The target is a DUF3090 domain-containing protein.

Target sequence: MQRFVFDPPERFVVGTVGQPGERAFYLQAAQSGQLVTIGLEKAEVTALAEGLSALLGQVGQQQGVPVPAAADVEVDLAPLQAPFEEDFHLGQLTVSWDGRRVFVEAAGLSQSQLGAPVSEEDLDSLRVGLSIQQTRAFIERARSIVAAGRPSCVLCGRPDGPDGHFCPRLN

Starting nanobody, numbered sequentially along the chain: EVQLVESGGGLVQPGGSLTLSCAASGFNFQPYSMAWYRQAPGKKRELVAFIIFKNSTMYMDSVKGRFTISRDNAKNSVYLQMNSLRAEDTAVYYCAARNIGDEPGSWGQGTLVTVSS

A model of the two together, with the target as the first chain:
Amino acid sequence: MQRFVFDPPERFVVGTVGQPGERAFYLQAAQSGQLVTIGLEKAEVTALAEGLSALLGQVGQQQGVPVPAAADVEVDLAPLQAPFEEDFHLGQLTVSWDGRRVFVEAAGLSQSQLGAPVSEEDLDSLRVGLSIQQTRAFIERARSIVAAGRPSCVLCGRPDGPDGHFCPRLN
Amino acid sequence: EVQLVESGGGLVQPGGSLTLSCAASGFNFQPYSMAWYRQAPGKKRELVAFIIFKNSTMYMDSVKGRFTISRDNAKNSVYLQMNSLRAEDTAVYYCAARNIGDEPGSWGQGTLVTVSS
Repeated sequence: MQRFVFDPPERFVVGTVGQPGERAFYLQAAQSGQLVTIGLEKAEVTALAEGLSALLGQVGQQQGVPVPAAADVEVDLAPLQAPFEEDFHLGQLTVSWDGRRVFVEAAGLSQSQLGAPVSEEDLDSLRVGLSIQQTRAFIERARSIVAAGRPSCVLCGRPDGPDGHFCPRLN
Repeated sequence: EVQLVESGGGLVQPGGSLTLSCAASGFNFQPYSMAWYRQAPGKKRELVAFIIFKNSTMYMDSVKGRFTISRDNAKNSVYLQMNSLRAEDTAVYYCAARNIGDEPGSWGQGTLVTVSS
């Protein structure tokens, strides 16, 4: 069991590796020469971005301070860092606010999620503490990564390109 | 068409418990994030909890440790177990299905929870 705590991380991003239609998704955090790479699915990236965005809205109301808009933050656009070996695969996320920082806690799959009794000491985990600015930047990158993925055509199952595709089943 | 139907709301004393249910239909339930939101009178709708496909969960601090979100993919349902209820938890609770990039987000009609002596 490994427990990583980066508060704050030097880098905290989601990204992809591979070609369109074959992309693997990863969450990465780095601090002081350590790199943690967590495998996850597109739906989990979406859920995390949505959860953090909702959290920032609530924090903005509670603090009386404007939350940065997408245009007001500098988004980290650099590729993920090699190597791409997962330290663990995502099973549990918790997002929270302690009055000063946003926290994301990511834990591996438990045995109950796989149909076996749970042992909490068996979970690998990462906890990161983020400023509001870092959180907004993370959200915008996550949204960009999700949006760059090609939706599948509901008629033929082929991925759409940037300009769509010519669907053989429409004609 | 996506449909979400909340139930289980009602009047409860402080310190009490309620279980909210949300039945989903009209879409492939399993890959979606499901969420509970609430709206108190005069307040904006706020996130309470998320759950994703493999039981990955997200909670806001105000409910952490008191509320538990869960899902049953075979029944196309999501639940919110609310314990140690406080007057501040009084709100209309809404179920939502969320998937950016594929389908529009959807809301249920809401179920009222009133916590009062």

Every structure and every effect on binding described here is a computed prediction, not a measurement.

## Variant 1: positions 52, 58 and 101

What happens when the binder's Ile52 goes to Ser, Met58 to Leu and Gly101 to Asp?

Prediction: a large gain in binding, making this variant the incumbent, the design that later edits build on. Ser52 keeps isoleucine's contact with target Glu44 and adds a hydrogen bond to it. Leu58 stays against target Ala47 and Leu93 but trades Gly51 for Leu48, a more hydrophobic neighbour. Asp101 only grazes target Lys42 and Thr46. The pose also shifts, bringing binder Phe50 against target Ala43 and Glu44, and no single edit can take the credit.

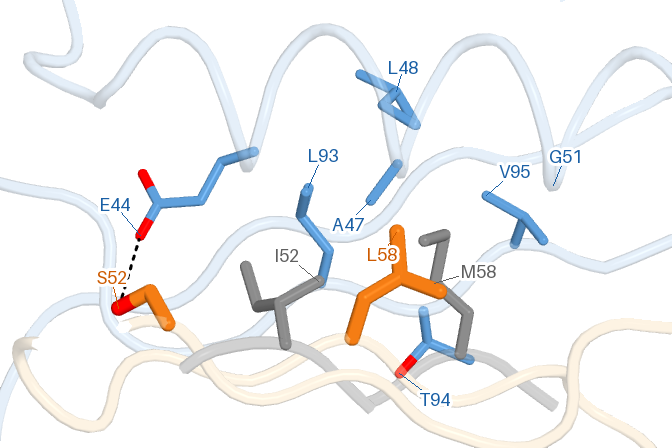
Met58 to Leu and Ile52 to Ser, with old side chains gray, new ones orange, and target residues including Glu44, Leu48 and Leu93 blue. Dashes in these pictures mark polar contacts in a single prediction; only those that persist from model to model count as bonds in the text.

## Variant 2: positions 33 and 100

What do Ser33 to Asn and Ile100 to Asp do?

Prediction: binding is improved, and both edits carry forward. Before and after, position 33 only brushes target Ala43, and position 100 target Lys42. Target Glu44 even loses its hydrogen bond from binder Ser52 and its contact with Phe50, so the contacts do not explain the gain.

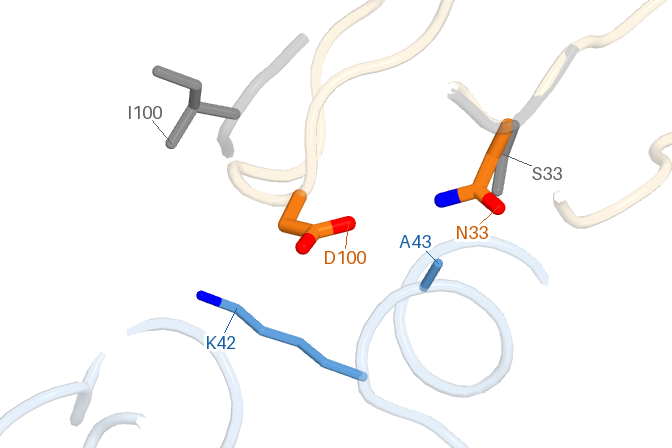
Ile100 to Asp and Ser33 to Asn, with target Lys42 and Ala43.

## Variant 3: an amide at 100

How does Asp100 to Gln fare?

Prediction: binding is essentially unchanged, and the incumbent stays. Aspartate skims target Lys42, whereas glutamine rests against target Pro162. This CDR3 position does not seem to need a negative charge.

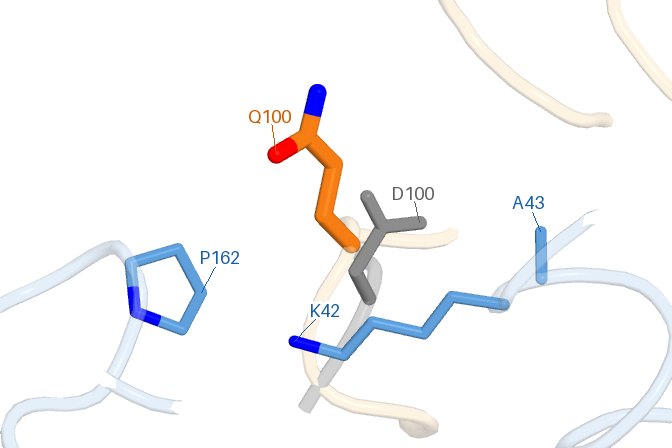
Asp100 to Gln, with target Lys42, Ala43 and Pro162.

## Variant 4: positions 33, 52 and 57

What about Asn33 to Ile, Ser52 to Lys and Thr57 to Tyr?

Prediction: a large loss, and the edits are dropped. In the incumbent, Asn33 and Ser52 lightly touch target Ala43 and Glu44, while Thr57 pairs its backbone with target Gly91 and Leu93. The variant cannot be placed reliably on the target, so its contacts are unknown. Crowding by larger side chains is one possible cause.

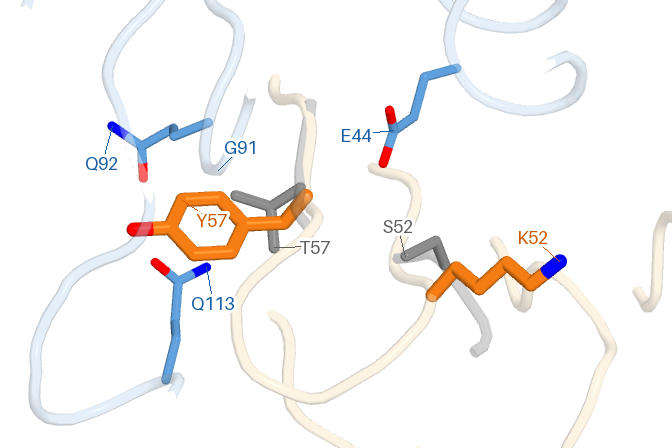
Thr57 to Tyr and Ser52 to Lys, laid onto the incumbent's pose beside target Glu44, Gly91, Gln92 and Gln113.

## Variant 5: an amide at 98

What follows from Arg98 to Asn in CDR3?

Prediction: binding is sharply reduced, so Arg98 stays. Arginine forms a salt bridge with Glu50 on a target helix. The shorter, neutral asparagine finds no lasting partner, and binder Asp102 also loses contact with target Thr46. The missing charge pair is the likely cause.

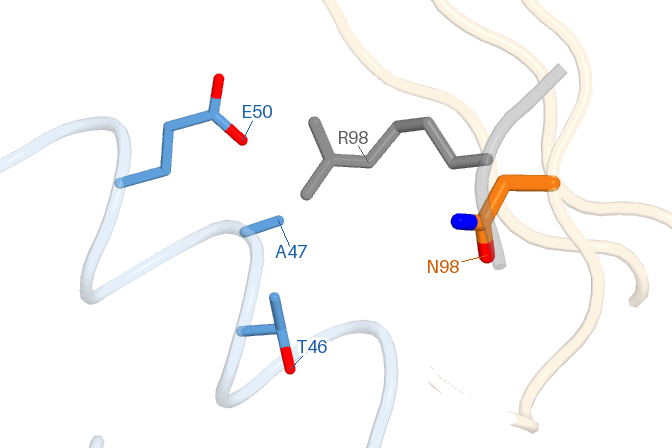
Arg98 to Asn, with target Thr46, Ala47 and Glu50.

## Variant 6: arginine at 54

Does Lys54 to Arg in CDR2 make a difference?

Prediction: a gain, and this variant becomes the incumbent. Lysine forms a salt bridge with target Glu41. Arginine instead lies against Glu41, bridges to target Glu44, and hydrogen-bonds to target His89 and the backbone of Leu90. Since the charge is the same, the advantage probably comes from the guanidinium group, whose spread-out donors can engage a helix and a loop together.

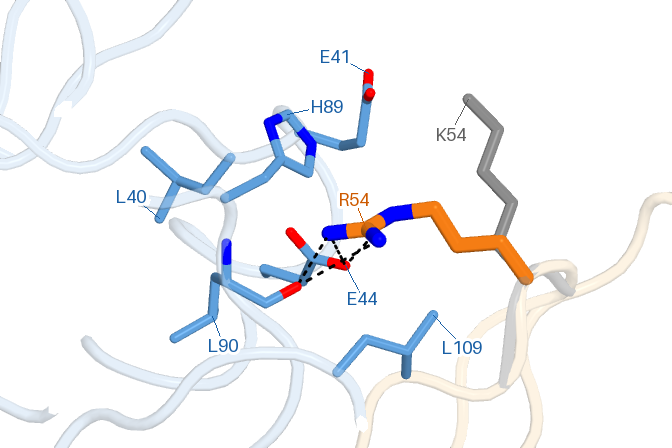
Lys54 to Arg, with target Glu41, Glu44, His89 and Leu90.

## Variant 7: positions 28, 55 and 98

How do Asn28 to His, Asn55 to Arg and Arg98 to Tyr act together?

Prediction: binding is reduced, and the incumbent holds. Position 28 remains off the interface, and position 55 keeps its backbone hydrogen bond to target Gln113. Tyr98 leans on target Ala43 and Thr46 but gives up the Glu50 salt bridge. That loss is the leading suspect, perhaps softened by new contacts such as a bridge from binder Arg54 to target Glu41.

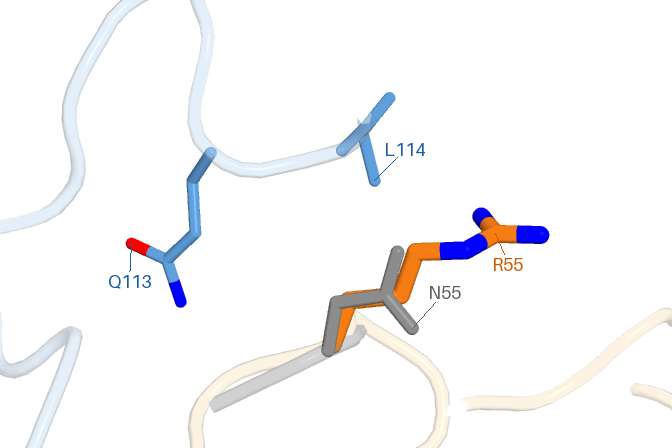
Asn55 to Arg, with target Gln113 and Leu114.

## Variant 8: a ring at 33

What does Asn33 to Tyr do in CDR1?

Prediction: a large loss, so Asn33 is kept. Tyrosine presses against target Ala43, which asparagine hardly reaches. However, binder Asp102 loses its contacts with target Ala43 and Thr46, and binder Leu47 loses target Glu50. The ring may win its own contact by displacing others.

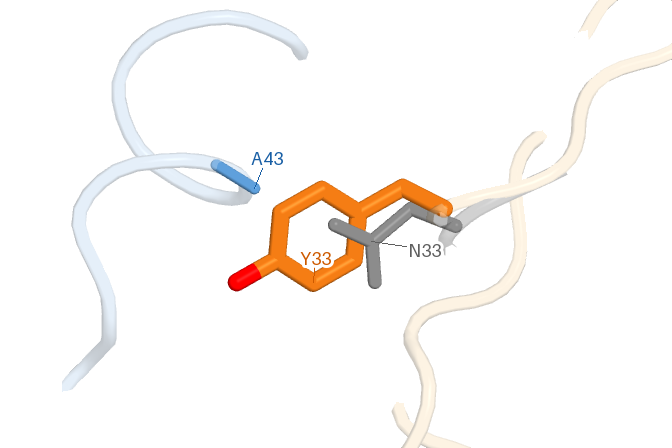
Asn33 to Tyr, with target Ala43.

## Variant 9: positions 26, 50 and 99

What comes of Gly26 to Glu, Phe50 to Leu and Asn99 to Trp?

Prediction: binding falls steeply, and none is kept. Glu26, like the glycine, has no stable contact. Leu50 retains target Ala47 but exchanges Ala43 for Glu50, and Trp99 newly reaches target Gly161 and Pro162. The pose shifts and binder Arg54 loses its bridge to target Glu44, a disturbance that could stem from either edit at the interface.

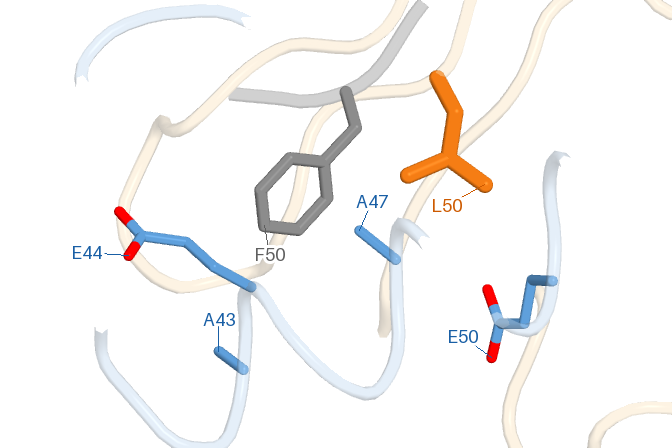
Phe50 to Leu, with target Ala43, Glu44, Ala47 and Glu50.

## Variant 10: positions 56 and 57

How does the design respond to Ser56 to Gly and Thr57 to Asp?

Prediction: a loss, leaving the incumbent in place. Ser56 hydrogen-bonds to target Glu44, and Thr57 pairs with the target strand at Gly91 and Leu93. The variant adopts a different pose, where their replacements make only glancing contacts. Glycine and aspartate both favor strands poorly, which may undermine the pairing.

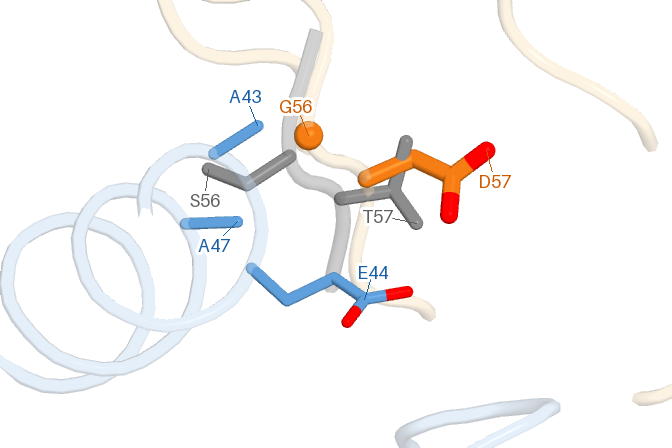
Ser56 to Gly and Thr57 to Asp, with target Ala43, Glu44 and Ala47.

## Variant 11: positions 100 and 101

What is the effect of Asp100 to Glu with Asp101 to Leu?

Prediction: binding holds about level, and the incumbent remains. Position 100 still just brushes target Lys42. Leu101 replaces a salt bridge to target Arg150 with packing against the same residue, suggesting that this bridge is replaceable.

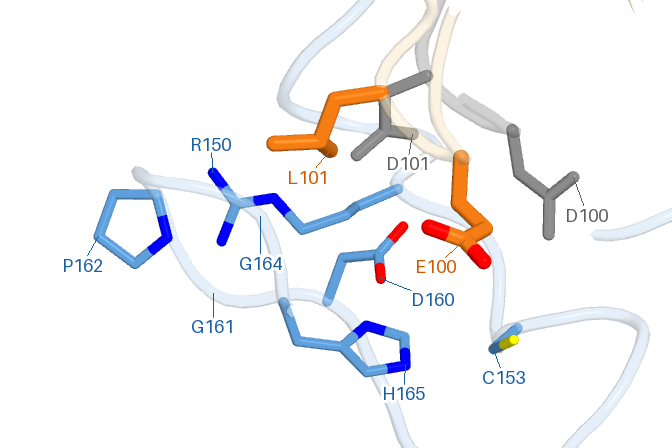
Asp101 to Leu and Asp100 to Glu, with target residues including Arg150 and Pro162.

## Variant 12: lysine at 98

What happens with Arg98 to Lys?

Prediction: no appreciable change, so the incumbent keeps arginine. Lysine preserves the salt bridge with target Glu50. Set beside the asparagine and tyrosine variants, this suggests that a positive charge on a long side chain is what matters here.

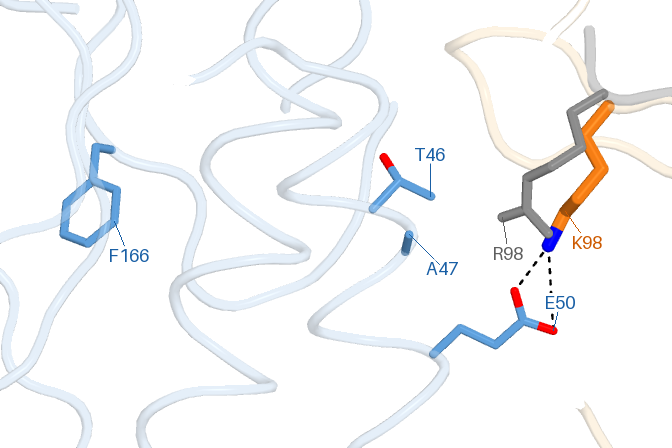
Arg98 to Lys, with target Thr46, Ala47, Glu50 and Phe166.

## Variant 13: threonine at 54

Where does Arg54 to Thr lead?

Prediction: binding is greatly reduced, and Arg54 stays. Arginine's network with target Glu41, Glu44, His89 and Leu90 gives way to a faint touch on Ala43. The pose shifts, and binder Tyr37 and Leu47 lose target Glu50. Threonine appears to lack the reach and charge that both lysine and arginine offer.

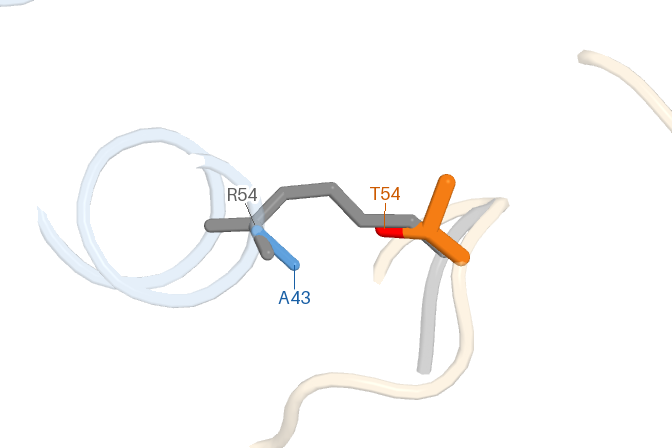
Arg54 to Thr, with target Ala43.

## Variant 14: positions 56 and 106

What do Ser56 to Asn and Ser106 to Ala bring?

Prediction: a large loss, and both are discarded. Asn56 keeps the hydrogen bond to target Glu44 and now sits against that residue, while binder Arg54 switches its bridge from target Glu44 to Glu41 and loses His89. The larger amide may intrude on arginine's network. CDR3 could contribute too, as Ala106 now grazes target Phe166 and binder Glu103 approaches the like-charged target Asp163.

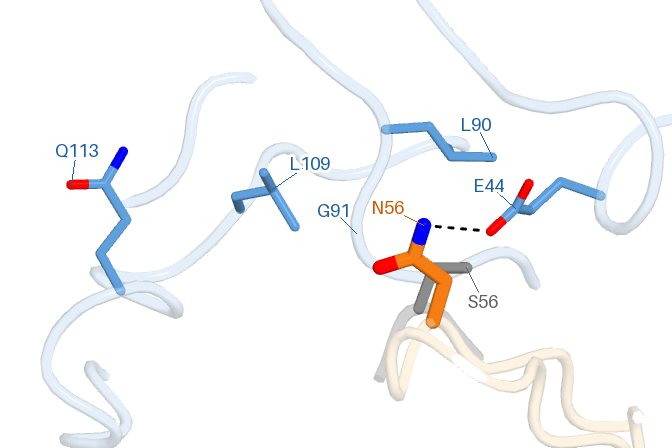
Ser56 to Asn, with target residues including Glu44, Leu90 and Gly91.

## Variant 15: positions 98, 99 and 102

How do Arg98 to Ile, Asn99 to Gly and Asp102 to Glu fare?

Prediction: binding is much reduced, and the incumbent stands. The bridge from position 98 to target Glu50 disappears, the pose shifts, and Ile98 and Gly99 scarcely reach target Thr46. Glu102 gains a bridge to target Arg143 but lies close to Glu50. Giving that target glutamate a negative neighbour in place of a positive one plausibly outweighs the new contacts.

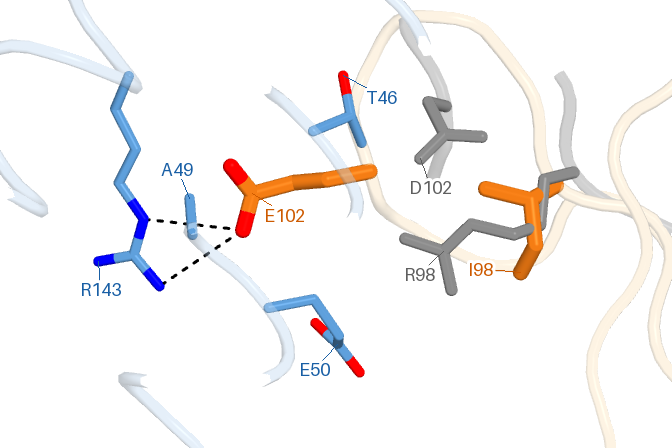
Asp102 to Glu and Arg98 to Ile, with target Thr46, Glu50 and Arg143.

## Variant 16: lysine at 105

What does Gly105 to Lys do?

Prediction: binding is about the same, and the edit is not adopted. Neither residue contacts the target consistently. Binder Asp100 gains a backbone hydrogen bond to target Thr46 while binder Asp102 loses target Ala43, with little apparent net effect.

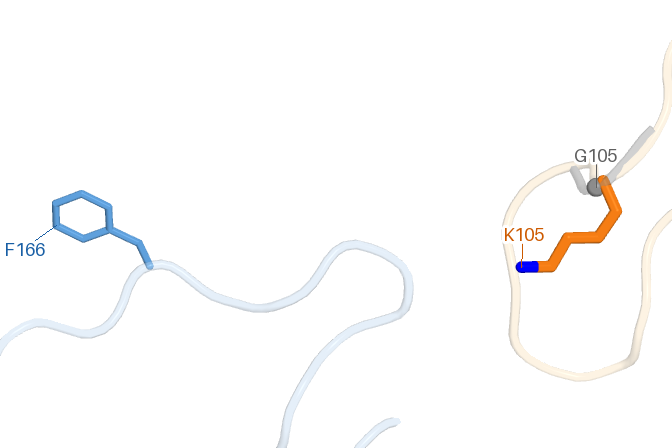
Gly105 to Lys, with target Phe166.

## What this target wants

The best design is variant 6, a large predicted gain over the start. It carries Ser33 to Asn, Ile52 to Ser, Lys54 to Arg, Met58 to Leu, Ile100 to Asp and Gly101 to Asp, and its interface is modelled with confidence.

Final sequence: EVQLVESGGGLVQPGGSLTLSCAASGFNFQPYNMAWYRQAPGKKRELVAFISFRNSTLYMDSVKGRFTISRDNAKNSVYLQMNSLRAEDTAVYYCAARNDDDEPGSWGQGTLVTVSS

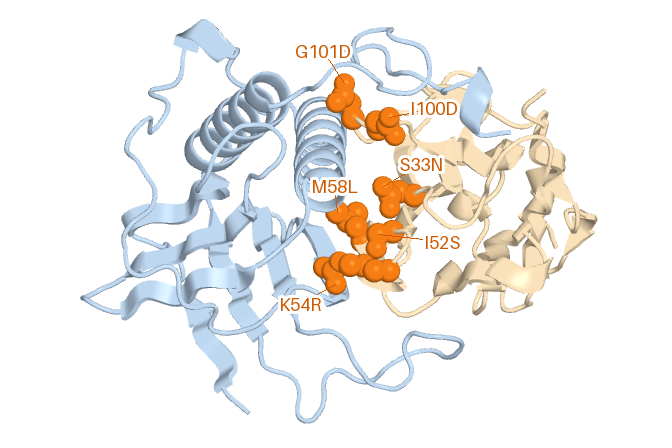
The final complex, with the target pale blue, the binder pale orange and side chains that differ from the start as orange spheres.

The predictions favor a binder that pairs with the target's strand, here through the backbones of Thr57, Tyr59 and Asp61 against target Gly91, Leu93 and Val95. Alongside, the binder's hydrophobic Phe50, Leu58 and Met60 cover the target helix from Ala43 to Leu55. The framework adds polar links from Tyr37, Glu46 and Lys64 to target Glu50, Gln58 and Glu105, respectively.

The clearest preferences are for long, positive side chains facing the helix's glutamates: arginine at binder position 54 for target Glu44, and arginine or lysine at 98 for target Glu50. Binder positions 100, 101 and 105 tolerate the changes tried. Serine at 56 and threonine at 57 look worth keeping, though that evidence comes from combined edits. The predictions argue against a bulky ring at 33, removing the charge at 54 or 98, and adding contacts at the expense of the strand pairing or the Arg54 network.